# Mutating a minibinder against a TetR family regulator

The target was a TetR family transcriptional regulator from Mycobacteriales.

Target sequence: MRSGEGTAVGEGTATPEERIADAVLELLRRKGPKAVTIEAVAAHTGMARTTIYRRYRDRDEMLTAVMEPIAQPSPPAPDATAQQVLTWLAEQSLRSVDGGVGFGGLAALVTDADPAFTGLIRSVLVRHRSTLTDVVRHHITRGLVRADLDVETFLDCIVGAYFAERARSGDIDAGWNERVAQTLLPAFVQP

Starting binder: NGAEVARIFDKGLRHLFAAFLMYLEAIDIFKEIRRLQRALASAGGRRGARIRAKLRENREDFRFAVREFHENLNRGIELLEEAARRS

The predicted pose of the binder on its target:
């Protein structure tokens, strides 16, 4: 999904990598995976093709670099409370839905409309989910999170809550992460 | 056979889910169009021109999202009907 406000403010200070990433995501959302080419990114950013090739060997490397941060979110602080971990989980759950590939990219993924693109994105999303699962299991070993938590189902509840909120109200309110965390906390921690 | 019918049914459901995703995309684009229209009401000159360009882009994106919604919905329904005929 495009937002005009962030790009307008930050364009004068955005790094070339950030500008390329914004262009890739915008092209993906507007025109789908096949529209994302080195030439299209160059045209969109105003960069020479050679400037982009200095950073990325080819289209696939460019796409991988743009999508990789989704797979490896920064974990919560080592001393995070259960509520802080859960708030972080809510924040990270949104990235697989919205922040990386947009709804058009997800639609292409679930219908297998472009197998090369879907292979890349599926890999990124699987790794992202695995990272979240690992963080939760770490906090189980800390004694913060109940040992018998069904981690996969719990993560699905968070994603389900997101889609339910979107369907009901058309938006996600400020503070959604904290509200979801507070609501789910009793099911997350040992009583 | 039963396994093939299940695969066709699953593909149909995936297209229905894709239609739902494109519905959400269309809503987000519509909200951005409304925001830009309000911003244009108080803008002129170079800023007004930039807003009009963004409006054109968002209107194109909206039409694309709506088209993708319809295509996925229709494809999903066709597949579900095909699965039903084979069962």
């Amino acid at each position: 999904m495009r937002s005009g406000e962030g790009t307008a403010v930050g364009e004068g200070t955005a790094t070339p990598e950030e500008r390329i990433a914004d262009a890739v995501l915008e092209l993906l959302r507007r025109k789908g995976p096949k529209a994302v080419t080195i030439e299209a990114v160059a045209a969109h950013t105003g960069m020479a093709r050679t400037t982009i090739y200095r950073r990325y060997r080819d289209r696939d490397e460019m796409l991988t670099a743009v999508m990789e941060p989704i797979a490896q979110p920064s974990p919560p602080a080592p001393d995070a409370t259960a509520q802080q971990v859960l708030t972080w989980l809510a924040e990270q759950s949104l990235r697989s839905v919205d922040g990386g590939v947009g709804f058009g990219g997800l639609a292409a993924l679930v219908t297998d409309a472009d197998p090369a693109f879907t292979g890349l994105i599926r890999s990124v999303l699987v790794r992202h989910r695995s990272t979240l699962t690992d963080v939760v299991r770490h906090h189980i070993t800390r004694g913060l999170v109940r040992a018998d938590l069904d981690v996969e189902t719990f993560l699905d509840c968070i994603v389900g809550a997101y889609f339910a909120e979107r369907a009901r109200s058309g938006d996600i309110d400020a503070g959604w992460n904290e509200r979801v965390a507070q609501t789910l906390l009793p099911a997350f921690v040992q009583p | 056979n039963g396994a093939e019918v299940a695969r066709i049914f699953d593909k149909g459901l995936r297209h229905l889910f894709a239609a739902f995703l494109m519905y959400l995309e269309a809503i987000d684009i519509f909200k951005e169009i409304r925001r830009l229209q309000r911003a244009l009401a108080s803008a002129g000159g170079r800023r007004g021109a930039r807003i009009r360009a963004k409006l054109r882009e968002n209107r194109e994106d909206f039409r694309f999202a709506v088209r993708e919604f319809h295509e996925n919905l229709n494809r999903g329904i066709e597949l579900l009907e095909e699965a039903a005929r084979r069962s």

All structures and effects on binding described here were computed, not measured.

## H15F/M22Y

The first mutant altered two residues on the binder's first helix: H15, which lay against target T111, and M22, which touched target G104 and A107. Computed binding stayed about level, and the starting sequence remained the working design. Both new rings met the same partners as before, apparently adding little.

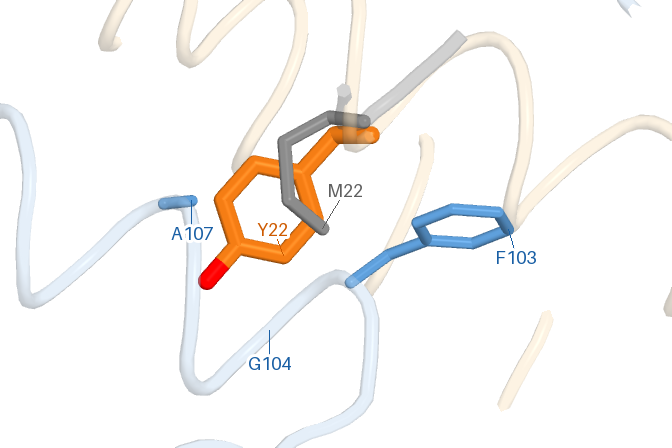
M22Y beside target F103, G104 and A107, with the old side chain gray, the new one orange and the target's residues blue. Here and below, any dashes link polar atoms that lie close in one sampled model; some don't hold up in repeat predictions, and the text doesn't count them.

## R35L/N58Y

Neither R35, on the binder's first helix, nor N58, on its second, had a lasting contact with the target. The mutant ranked about the same and was set aside. L35 found no partner, while Y58 reached target R30 without evident benefit.

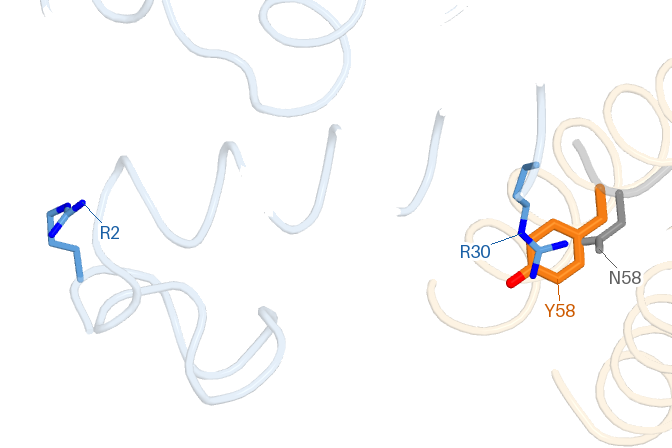
N58Y with target R2 and R30.

## E60Y/D61W

On the second helix, binder E60 had no regular partner, whereas D61 formed a salt bridge with target R30. Making both aromatic was predicted to be neutral, and neither mutation was kept.

Y60 touched target K31, and W61 lay against target E26, R30 and K31. Binder E25 took over the bridge to R30, while binder L24 lost its backbone hydrogen bond to target R166. Gains and losses may have cancelled.

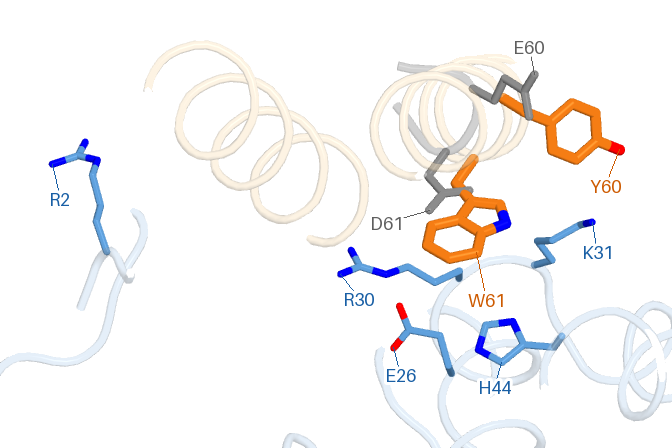
E60Y/D61W near target E26, R30 and K31.

## L21A

Binder L21 nestled among target F103, L106, A107 and F163. When it was trimmed to alanine, computed binding went down, so leucine stayed. The mutant could not be placed reliably on the target, but a lone methyl group probably leaves this hydrophobic patch underfilled.

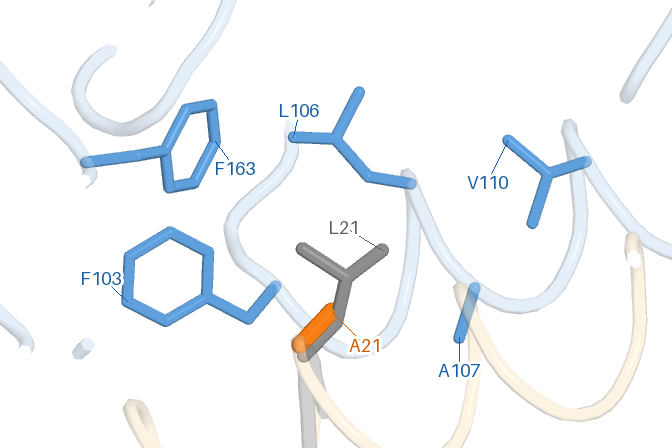
L21A laid onto the earlier design's pose, among target F103, L106, A107, V110 and F163.

## F17L/E57D

Binder F17 rested on target V110, while E57 made no consistent contact. The ranking hardly moved, and the working design was retained. The mutant's modelled position was uncertain, leaving open whether leucine could do the ring's job.

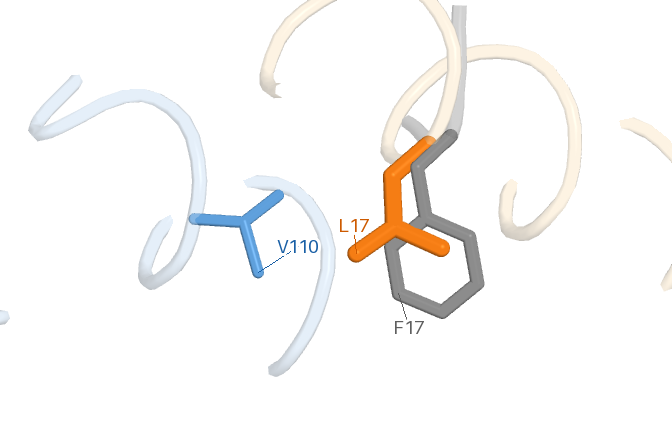
F17L next to target V110.

## M22W/I27N

Binder M22 sat against target G104 and A107, and I27 just grazed target G170. With this pair of mutations, computed binding went up sharply, and the mutant became the working design.

W22 and N27 kept their predecessors' partners. Elsewhere, binder E25 gained a salt bridge to target R30 and binder I29 settled against that arginine, while the backbone hydrogen bond from L24 to target R166 disappeared. Glycine and alanine leave room for a broad ring, and tryptophan may cover them better than methionine or tyrosine did. The two mutations were never separated, however, so neither can claim the gain.

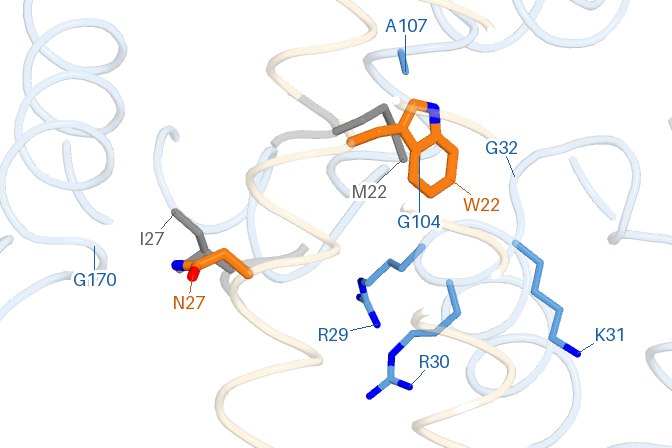
M22W/I27N with target residues including R30, K31, G104, A107 and G170.

## N74D

N74, on the binder's second helix, had no stable target contact. Aspartate was predicted to be harmless there but was not adopted. It found no partner either, and although binder W22 now touched target K31, that brought no clear advantage.

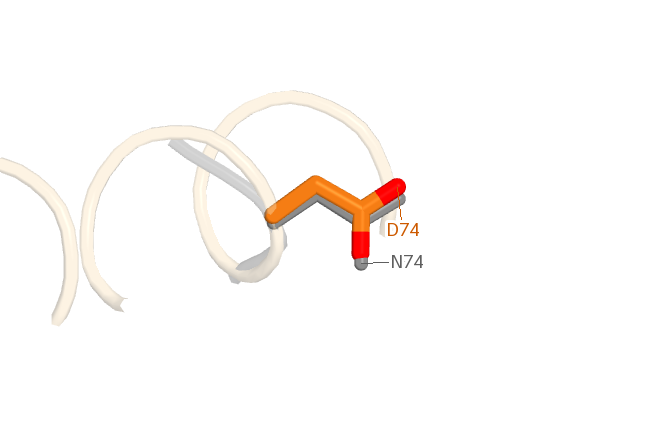
N74D, with no target residue near enough to draw.

## A39E

Binder A39 lay outside the interface on the first helix. Glutamate left computed binding essentially unchanged, so alanine remained. W22 again picked up target K31, but E39 itself engaged nothing on the target, which probably explains why its charge was tolerated.

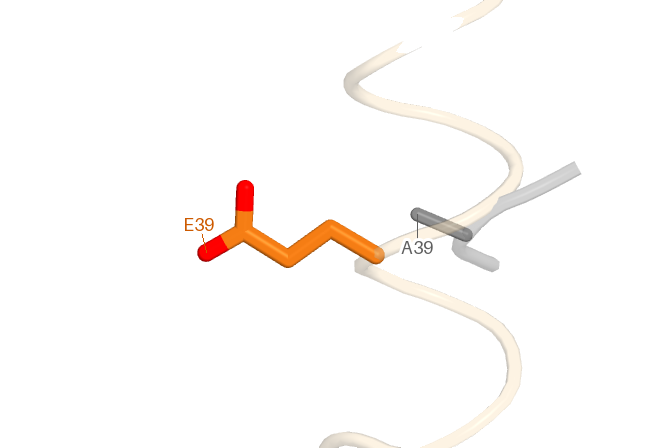
A39E, with no target residue within drawing range.

## E25L

Binder E25 paired with target R30 through a salt bridge and also leaned on target F103. The modelled interface improved with leucine, which was carried forward.

L25 touched both R30 and F103, and binder W22 added a contact with target K31. A carboxylate is costly to shield from water beside an aromatic ring, so removing the charge may have been worth more than the salt bridge.

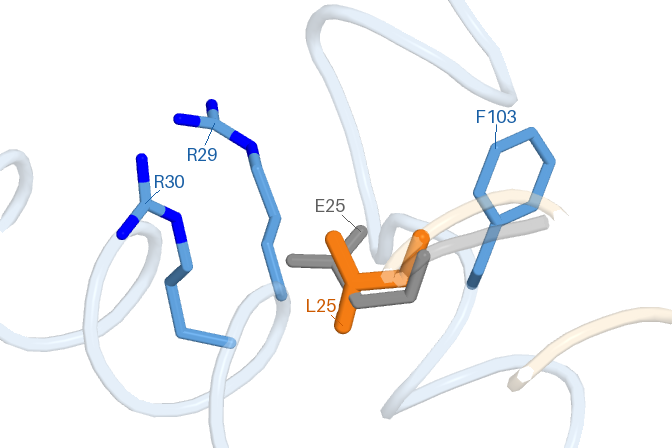
E25L beside target R29, R30 and F103.

## W22E

By now binder W22 spanned target R30, K31, G104 and A107. The glutamate mutant ranked worse and was dropped.

E22 held on to A107 alone. Like charges also drew close, with binder R14 near target R122 and binder D61 near target E26. This single mutation suggests that the site values a broad, largely nonpolar surface over a negative charge, despite the basic residues nearby.

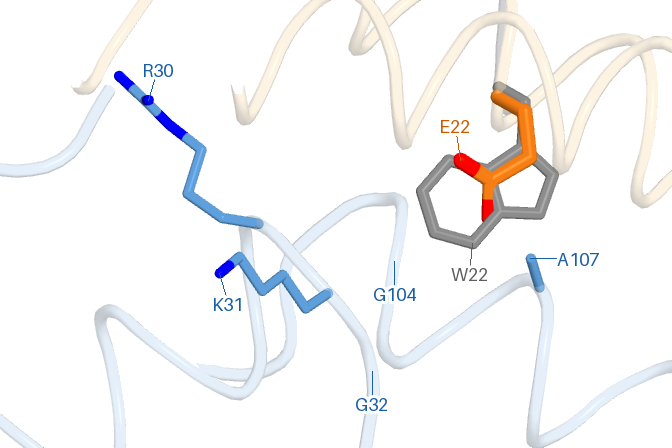
W22E among target R30, K31, G32, G104 and A107.

## L25N/F30A

Binder L25 contacted target R30 and F103, while binder F30 had no persistent partner. Mutating them together was predicted to be helpful, and both changes entered the working design.

N25 stayed against F103 and formed a hydrogen bond to the backbone of target R29, while A30 remained out of contact. Asparagine is uncharged like leucine, but its amide can also satisfy a backbone group. That is a plausible source of the gain, though F30A may have contributed.

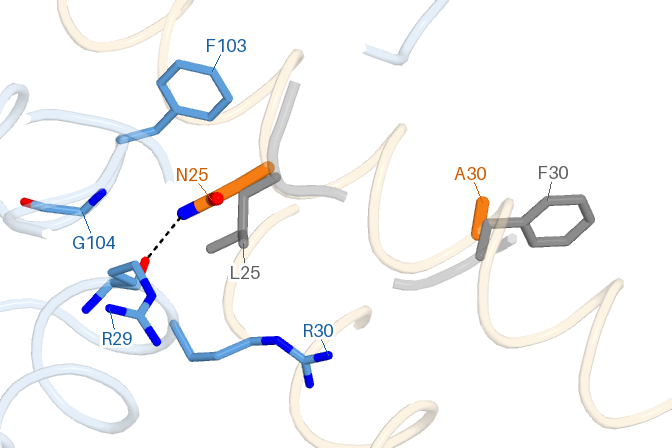
L25N/F30A with target R29, R30, F103 and G104.

## L24V/D28L

Binder L24 touched target F103, and D28, a helical turn away, made a salt bridge with target R166. The modelled interface deteriorated in this mutant, which was discarded.

Both V24 and L28 contacted F103, but nothing replaced the charge pair. Unlike the bridge at position 25, this one may be worth keeping, although valine's shorter reach and poorer fit in helices could also be responsible.

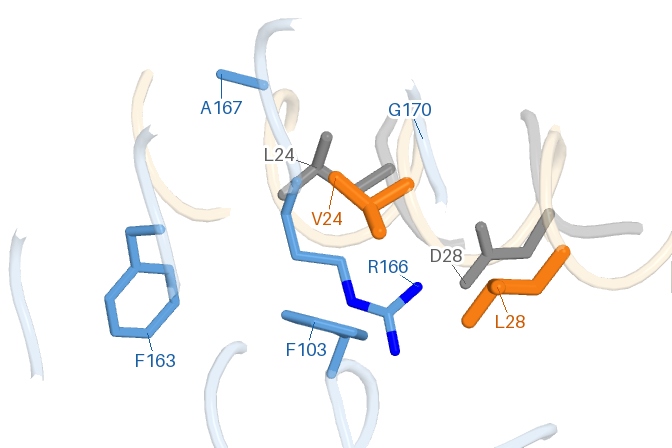
L24V/D28L near target F103, F163 and R166.

## A18L/L21F

Binder A18 faced target A107, and L21 fitted against target F103, L106 and A107. Enlarging both sent computed binding down steeply, so the working design stood.

No dependable binding arrangement emerged. Crowding is a reasonable guess, and together with L21A it would suggest that position 21 suits a medium-sized side chain, but A18L could equally have done the damage.

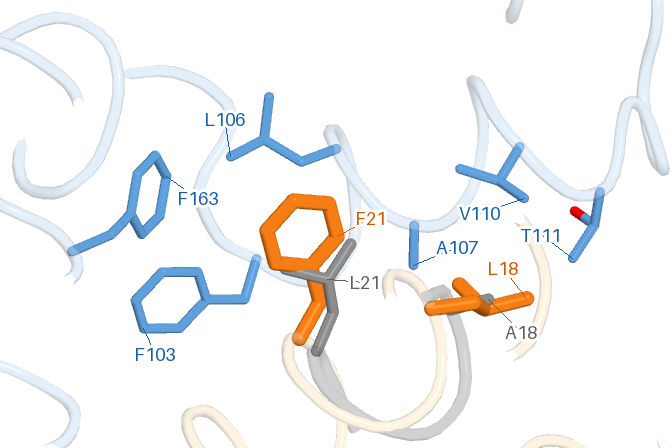
A18L/L21F with target residues including F103, L106, A107 and V110.

## I29F/A30Y

Binder I29 lay along target R30, while A30 had no regular target contact. Placing aromatic rings at both positions made little difference to the ranking, and they were not retained. F29 still met R30, Y30 found no partner, and binder D61 stopped packing against R30. The extra bulk seemed to offer no net benefit.

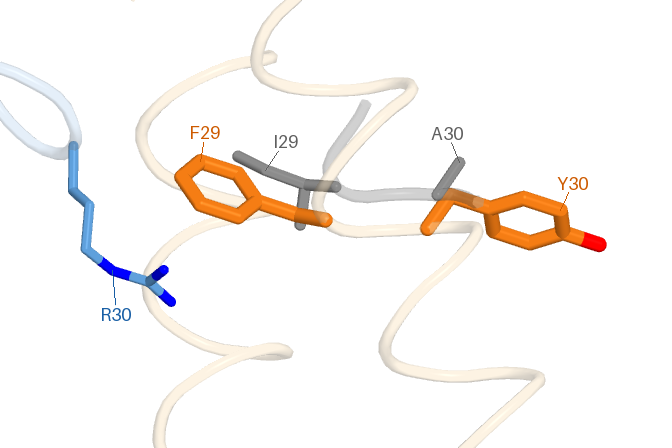
I29F/A30Y beside target R30.

## N27Q/F64E

Binder N27 only brushed target G170, whereas F64 pressed against target K31. This mutant ranked far worse and was left behind.

Q27 skimmed target R166 and G170, and E64 formed a salt bridge with target K31. That charge pair may have been a poor substitute for a ring against lysine's hydrocarbon stem, though a cost from N27Q cannot be excluded.

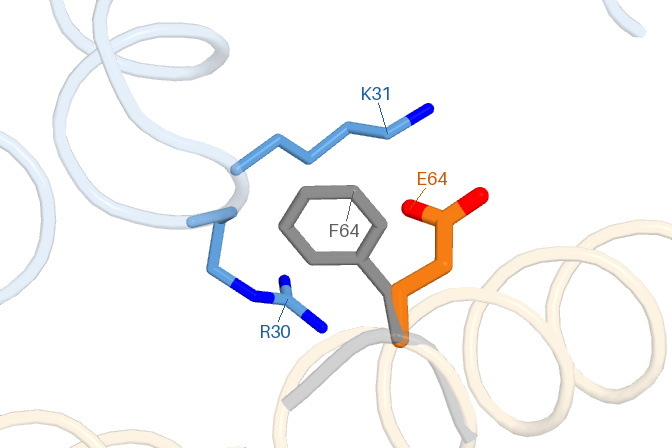
F64E with target R30 and K31.

## F64I

Here binder F64, the ring resting on target K31, was changed alone to isoleucine. The swap was expected to hurt, so phenylalanine stayed.

I64 still touched target K31, and binder W22 gained a contact with target G32, so the contacts alone do not explain the decline. Both mutants at position 64 are consistent with a preference for a large, flat ring.

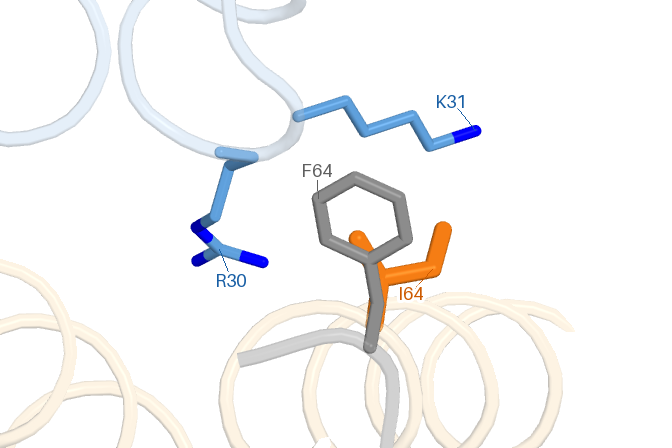
F64I next to target R30 and K31.

## What this target wants from a binder

The best design carried M22W/E25N/I27N/F30A. It ranked far better than the starting binder, and its interface was predicted with confidence.

Final binder: NGAEVARIFDKGLRHLFAAFLWYLNANDIAKEIRRLQRALASAGGRRGARIRAKLRENREDFRFAVREFHENLNRGIELLEEAARRS

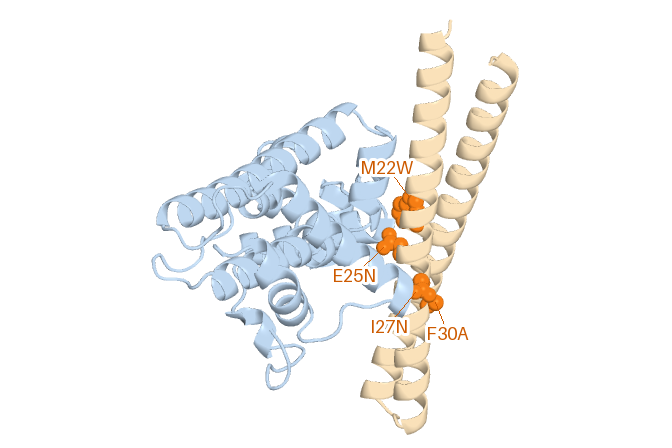
The final complex, with the target pale blue, the binder pale orange and side chains that differ from the start as orange spheres.

The predictions favor a hydrophobic face on the binder's first helix, with A18, L21, W22 and L24 covering target F103, G104, L106 and A107. Single mutations support leucine at 21 and tryptophan at 22, while the case for a small residue at 18 and leucine at 24 rests on double mutants. H15 and F17 extend this face to target T111 and V110 and appeared more tolerant.

Around that patch, the predictions favor an uncharged residue at binder position 25, such as an asparagine reaching the backbone of target R29, and probably an aspartate at 28 to pair with target R166. Binder K31 also pairs with target D171, though it was never varied. On the second helix, an aromatic ring at 64 is preferred against target K31, while N58 and D61 make polar contacts with target R30 but seemed replaceable in early mutants.

The changes to avoid, by these predictions, are shrinking L21 to alanine, enlarging 18 and 21 together, putting an acid at 22, combining L24V with D28L, and giving up the ring at 64. Extra aromatics at the rim and acids away from the interface are expected to bring little.